The target is an ArsR family transcriptional regulator from Actinomycetota.

Target sequence: MTDSIVVEMRRDPPHAMEDSLRILSAISDPVRWSVLRRLSLKDECVCDLQEALDVAPNLLSYHLKVLRDANLVTATRRGRWMDYALAPGVYDTLIAALPVNSADESDSACSSEQVVNSPQGGVSR

Starting binder sequence: SEAREVFEELLARTGDESEAIFFMIEGLLPYEEGEIPEEYIEVLEEYGVSREEVFEMRRIMMEEFQ

The predicted pose of the binder on its target:
Amino acid sequence: MTDSIVVEMRRDPPHAMEDSLRILSAISDPVRWSVLRRLSLKDECVCDLQEALDVAPNLLSYHLKVLRDANLVTATRRGRWMDYALAPGVYDTLIAALPVNSADESDSACSSEQVVNSPQGGVSR
Amino acid sequence: SEAREVFEELLARTGDESEAIFFMIEGLLPYEEGEIPEEYIEVLEEYGVSREEVFEMRRIMMEEFQ
């Protein structure tokens, strides 16, 4: 009997894999990719998105719903206007959807370096 | 027509007539009612949504969102 010291392995719950596939599929489209890139710069109304992306508004409506359902964007409606923004924690959501082990052990690796930058004008890679 | 091509693509992507109808109408919300191209209404009527129902659904959509 080998009782090696085994790190407990957690199985993904059935819904966790389905959620990850849905999230990754949501960004895997040229229109939705472009929407996310624009929203990373600033919030936009659907009118601005439609003008920039040259997509029929009815199809843009569909694409935005796919992103909303994946929790990648949020929408606020006032009458005929819809304002879109990246969802809070959108990049954490995307990283958590990647097929990796134990994403919550991320660790301090991301801050092993000290970054000395001006507040906004700083450029760090 | 452009409207028909748009609707057919919505059907292909959603796999469901009710959802395709929903996005057809939701995408028209930014336009005033007199600006909606007639072709869009005609396609919706072919799928069982009368002109009156289109404008009623439009009104409901505006009221349901906060």

Every structure here is a computed model of binder and target together, and every binding outcome is a prediction from those models, not a measurement.

## Design 1: R13→Y

Introduce R13→Y into the binder and what you get is no real shift in predicted binding. In helix 1, R13 forms a salt bridge with the target's D29 and rests on its Y62, but also sits near its positive R32. Tyrosine removes that like-charge pairing, hydrogen-bonds to D29, and lies against Y62 and H63. Gains and losses may simply cancel, and the starting binder remains the running best.

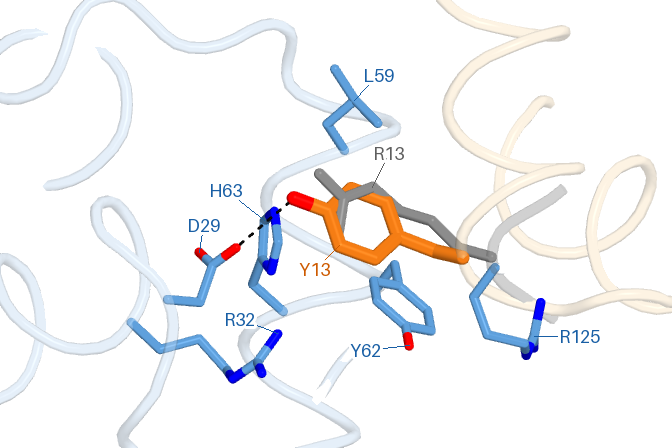
R13→Y near the target's D29, R32, Y62 and H63, with the old side chain gray, the new one orange and target residues blue. Each close-up shows one of several predicted models, with close polar atoms joined by dashes; the text follows the consensus of the predictions, so the two can differ.

## Design 2: Q66→L

Q66→L is predicted to improve binding. The glutamine at the end of the binder's tail has no lasting contact, while leucine grazes the target's R77. Elsewhere, the binder's V6 picks up the target's A56. A greasy side chain may settle on this surface more readily, though the new contact is light. This becomes the running best.

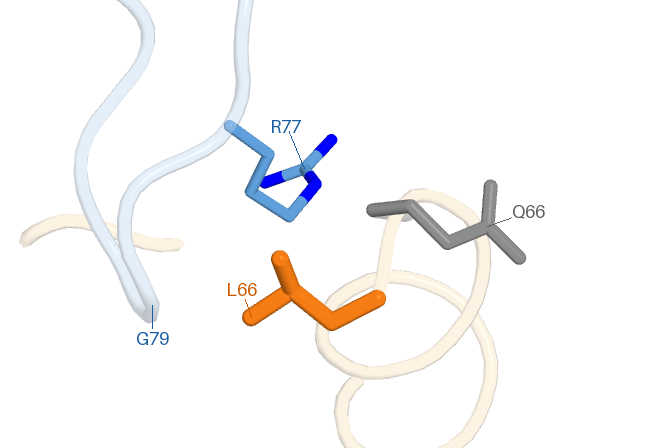
Q66→L beside the target's R77 and G79.

## Design 3: P30→N

For the P30→N variant, modelled binding deteriorates. This loop proline rests on the target's W81 and makes a backbone hydrogen bond to its R80. Asparagine gives up both and leans on the target's P57, while the binder's L29 takes over bonding to R80. Proline's rigid ring may help position the loop, and we keep it.

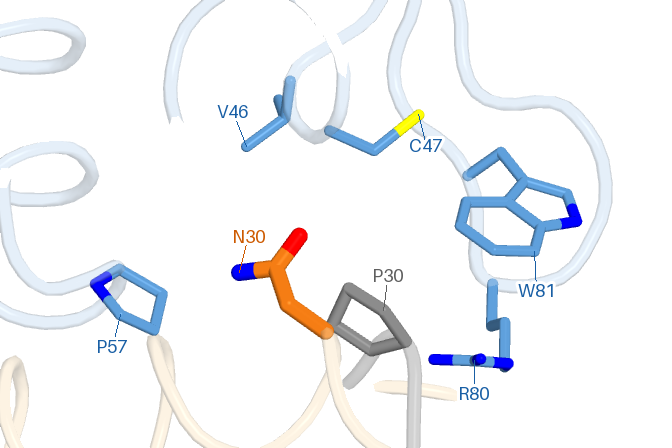
P30→N among the target's P57, R80 and W81.

## Design 4: F65→P

Carrying F65→P, the binder is expected to attach more firmly. That is surprising, because phenylalanine lies against the target's R77 and proline holds no contact at all. Perhaps restricting the tail's backbone helps place the neighboring L66. This is the new running best, carrying both P65 and L66.

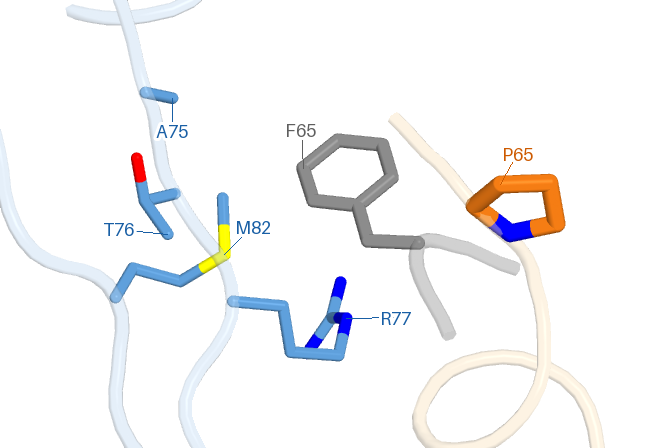
F65→P near the target's A75, T76, R77 and M82.

## Design 5: E9→Q and E32→D

Introduce E9→Q with E32→D and you get a decline in predicted binding. Position 9, in helix 1, still touches the target's L59, and position 32, in a loop, keeps its salt bridge to the target's R80. One change removes a charge and the other shortens a side chain, but the contacts don't tell us which matters. We keep neither.

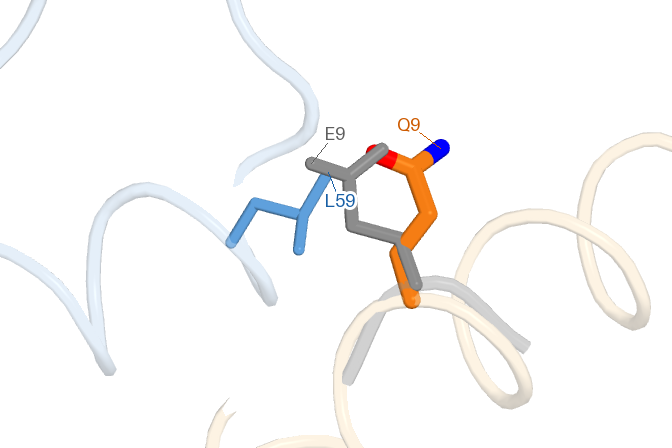
E9→Q next to the target's L59.

## Design 6: P30→N

P30→N, now made with P65 in place, makes little difference to computed binding. Asparagine again trades the target's W81 for its P57, but this time it keeps the backbone bond to R80 and adds a hydrogen bond to the target's Q50. Those bonds may offset the loss of proline. The running best stays as it is.

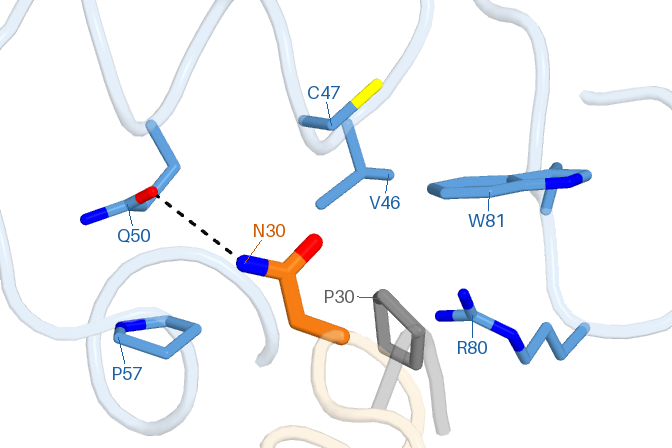
P30→N among the target's Q50, P57, R80 and W81.

## Design 7: L28→I

For the L28→I variant, predicted binding deteriorates sharply. Both side chains, in helix 2, only brush the target's N58, so the contacts offer no explanation. Isoleucine branches right next to the backbone, which could disturb the helix or the binder's own packing. Leucine stays.

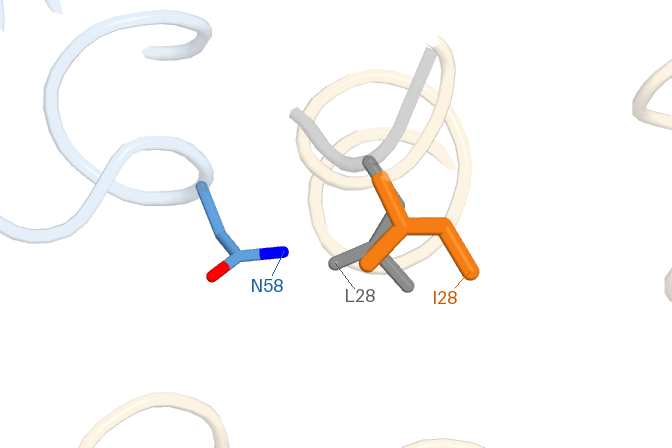
L28→I beside the target's N58.

## Design 8: V6→T and L66→Q

Carrying V6→T and L66→Q, the binder is predicted to attach far less firmly. In helix 1, V6 sits against the target's A56, N58 and L59, and threonine loses A56. In the running best, L66 nestles against the target's A75, T76, R77 and M82, whereas glutamine only skims R77. Both changes put polar groups where nonpolar ones fit. The loss agrees with design 2, though we can't divide it between the two changes, and both are dropped.

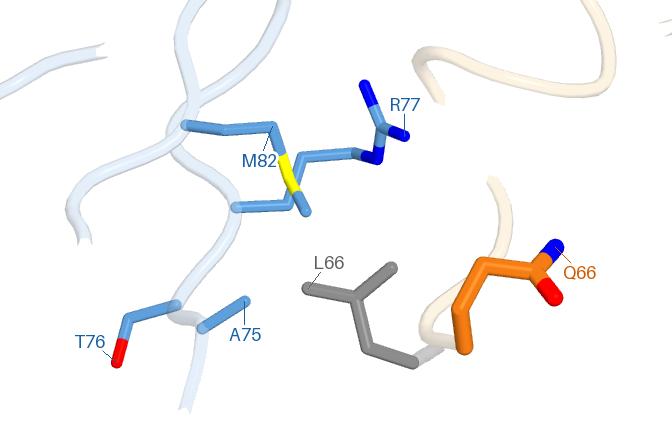
L66→Q by the target's A75, T76, R77 and M82.

## Design 9: A12→R

Introduce A12→R and modelled binding stays about where it is. Neither residue at this helix 1 position has a lasting contact with the target, so the added charge presumably faces solvent. The running best is unchanged.

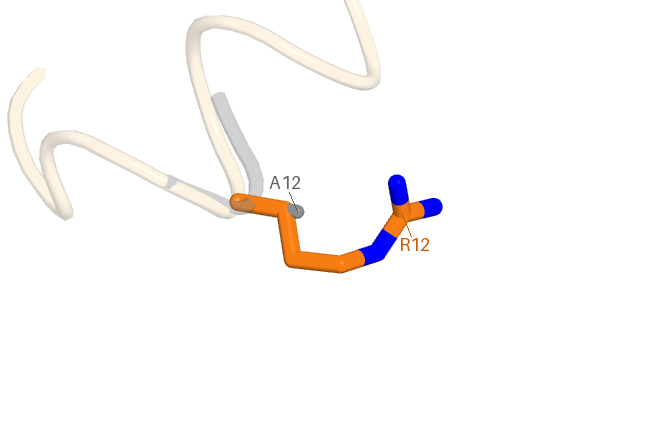
A12→R, with no target residue close enough to be drawn.

## Design 10: E26→Q

E26→Q is predicted to impair binding severely. Glutamate, in helix 2, hydrogen-bonds to the target's S61, and glutamine keeps that bond while also resting against the serine. The contacts don't account for the drop, but they do show that keeping this bond is not enough. We stay with glutamate.

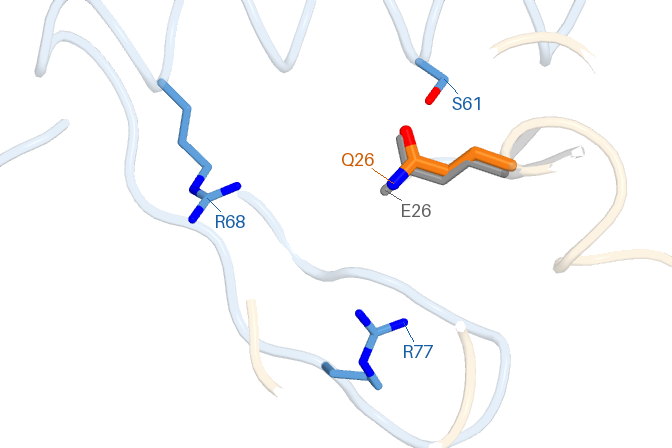
E26→Q near the target's S61, R68 and R77.

## Design 11: E26→M and Y40→F

For the variant with E26→M and Y40→F, computed binding falls steeply. Methionine loses the hydrogen bond to the target's S61 and hardly reaches it. Phenylalanine, in helix 3, lies on the target's N58 as tyrosine does, but lacks the hydroxyl. The binder's L66 also slips off the target's R77. Either change could be responsible, and neither goes forward.

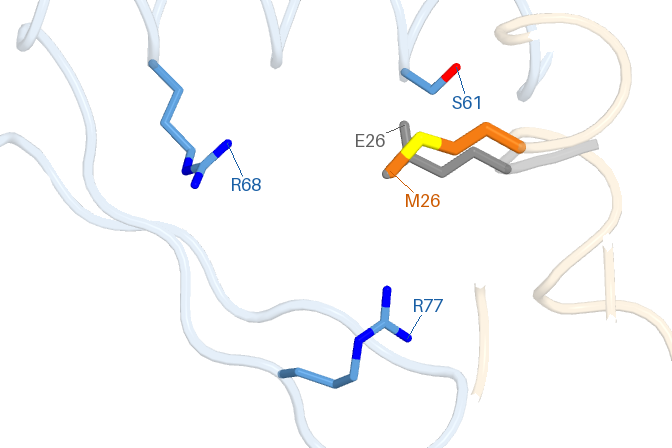
E26→M near the target's S61, R68 and R77.

## Design 12: F23→V

Carrying F23→V, the binder is expected to hold on less firmly. From helix 2, the phenylalanine ring spans the target's S61, Y62 and K65, and the smaller valine no longer reaches K65. The binder's E19 and E26 gain salt bridges to the target's K65 and R68, but its R13 loses the one to D29, and its V6 leaves A56. The new charge pairs apparently can't make up for the broad ring, so F23 stays.

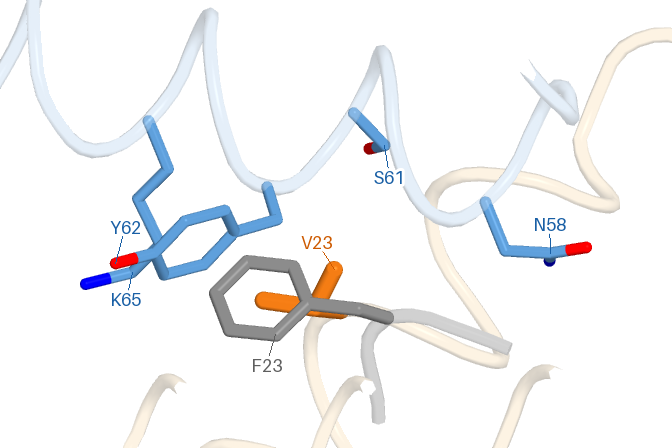
F23→V against the target's S61, Y62 and K65.

## Design 13: R58→W

Introduce R58→W and what you get is a large decline in predicted binding. The binder's R58, in helix 4, just grazes the target's R80, so removing its charge might look helpful. But tryptophan finds no lasting contact, and the binder's E26 loses its bond to the target's S61. The effect may be indirect, through the binder's own shape. Arginine stays.

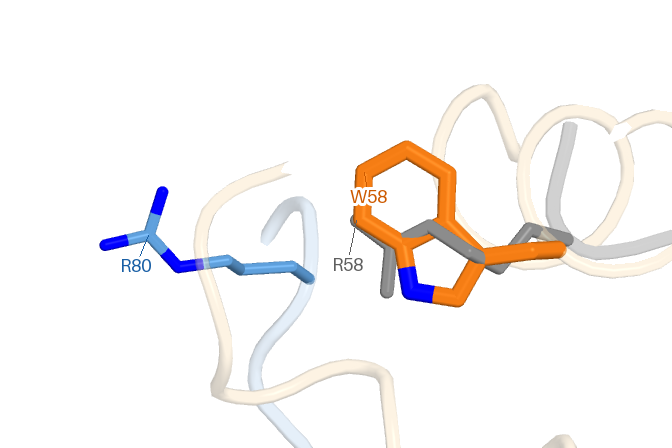
R58→W near the target's R80.

## Design 14: P30→G and R58→K

P30→G together with R58→K is predicted to impair binding. Glycine loses the target's W81 and the backbone bond to its R80, while lysine loses arginine's faint touch on R80. A floppier loop is a plausible cause, but the lysine could contribute too. Both are set aside.

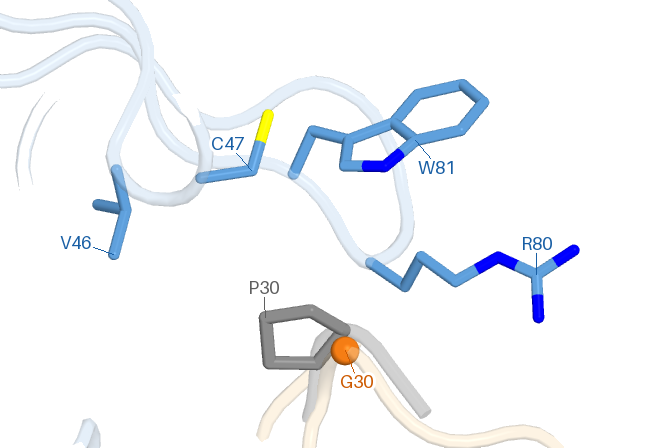
P30→G near the target's R80 and W81.

## Design 15: M24→H

For the M24→H variant, modelled binding deteriorates markedly. Methionine, in helix 2, rests on the target's N58 and bonds to it through the backbone. Histidine still hydrogen-bonds to N58 but loses the close fit, and the binder's Y40 comes away from N58 as well. A rigid polar ring seems to suit this spot less than a flexible nonpolar chain, so we keep M24.

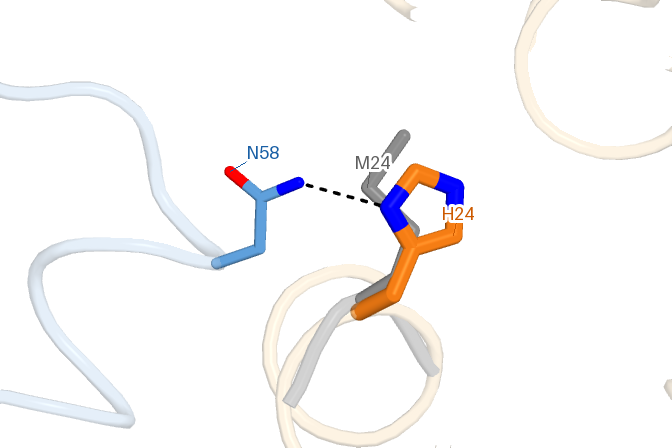
M24→H beside the target's N58.

## Design 16: R13→E and Y40→Q

Carrying R13→E and Y40→Q, the binder is predicted to attach less firmly. Glutamate still touches the target's Y62, but loses its H63 and the salt bridge to its D29, whose negative charge it now shares. Glutamine swaps the tyrosine's packing on the target's N58 for a hydrogen bond. Either could be costly, and the running best stands.

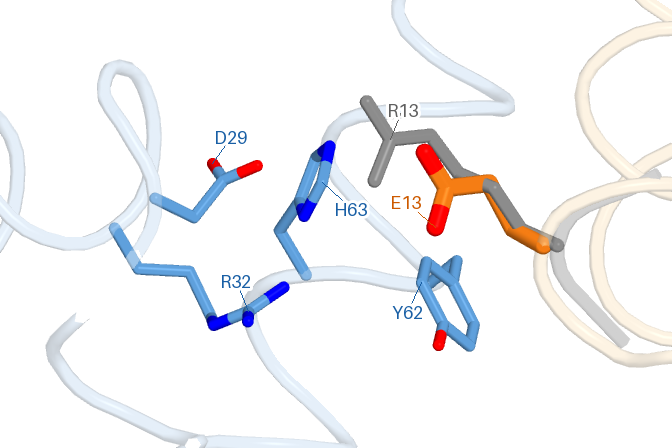
R13→E among the target's D29, R32, Y62 and H63.

## Design 17: P30→E

Introduce P30→E and predicted binding declines. Glutamate keeps the backbone bond to the target's R80 and touches its V46 and P57, but leaves W81. So that bond alone doesn't suffice, and proline's shape or stiffness probably matters too. Proline stays.

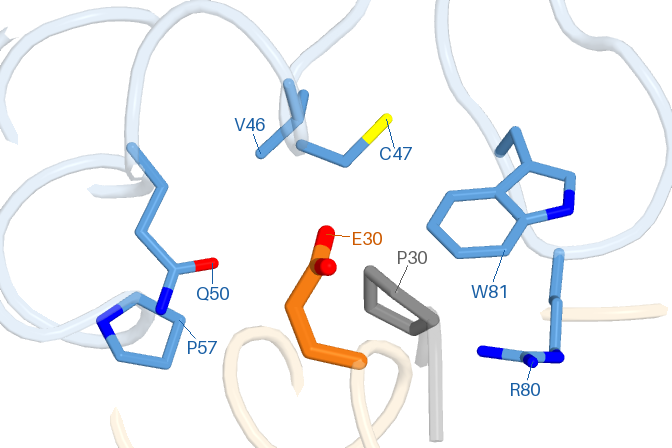
P30→E among the target's V46, P57, R80 and W81.

## Design 18: E26→S and L28→F

E26→S together with L28→F is predicted to improve binding. Serine keeps the hydrogen bond to the target's S61 with a much shorter, uncharged side chain. Where leucine only brushes the target's N58, phenylalanine lies against both P57 and N58, although the binder's M24 loses its packing on N58. The ring may fill the space better, but neither change is tested alone, so the credit belongs to the pair. Both are carried forward.

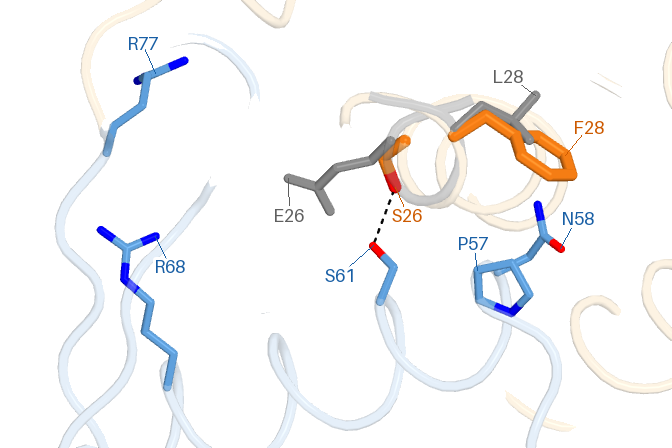
E26→S and L28→F near the target's P57, N58 and S61.

## What the target wants

Design 18 is the best overall, combining E26→S, L28→F, F65→P and Q66→L. Its predicted binding is far better than the starting binder's, and its interface is modelled with confidence.

Final binder sequence: SEAREVFEELLARTGDESEAIFFMISGFLPYEEGEIPEEYIEVLEEYGVSREEVFEMRRIMMEEPL

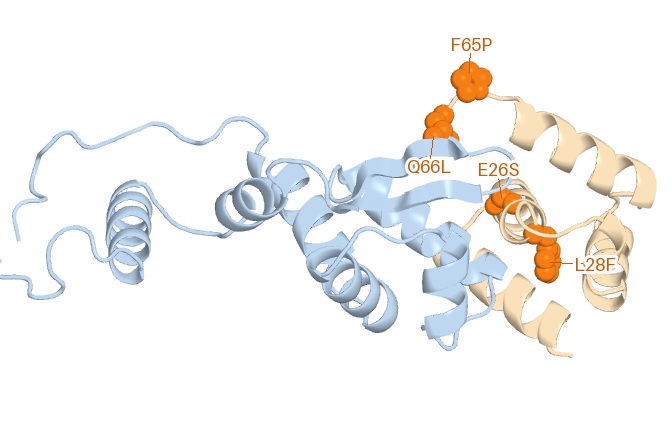
The whole final complex, with the target pale blue, the binder pale orange and the side chains that differ from the start as orange spheres.

The predictions favor mostly nonpolar cover over the target's stretch from A56 to K65. The binder supplies it with V6, L10, F23, F28 and Y40, with methionine preferred to histidine at 24. Polar contacts accompany that cover. Arginine or tyrosine at binder position 13 meets the target's D29, and serine at 26, in the company of F28, bonds to the target's S61.

Around the target's R80, the models favor keeping the binder's P30 for its backbone bond, with E32 supplying a salt bridge. At the tail, they favor proline at 65 followed by leucine at 66, which lies against the target's A75, T76, R77 and M82.

They argue against valine at binder position 23, glutamine at 26, isoleucine at 28, glutamate at 30 and tryptophan at 58, and against making 6 and 66 polar together. Even a conservative swap that preserves its contacts can cost a great deal of predicted binding.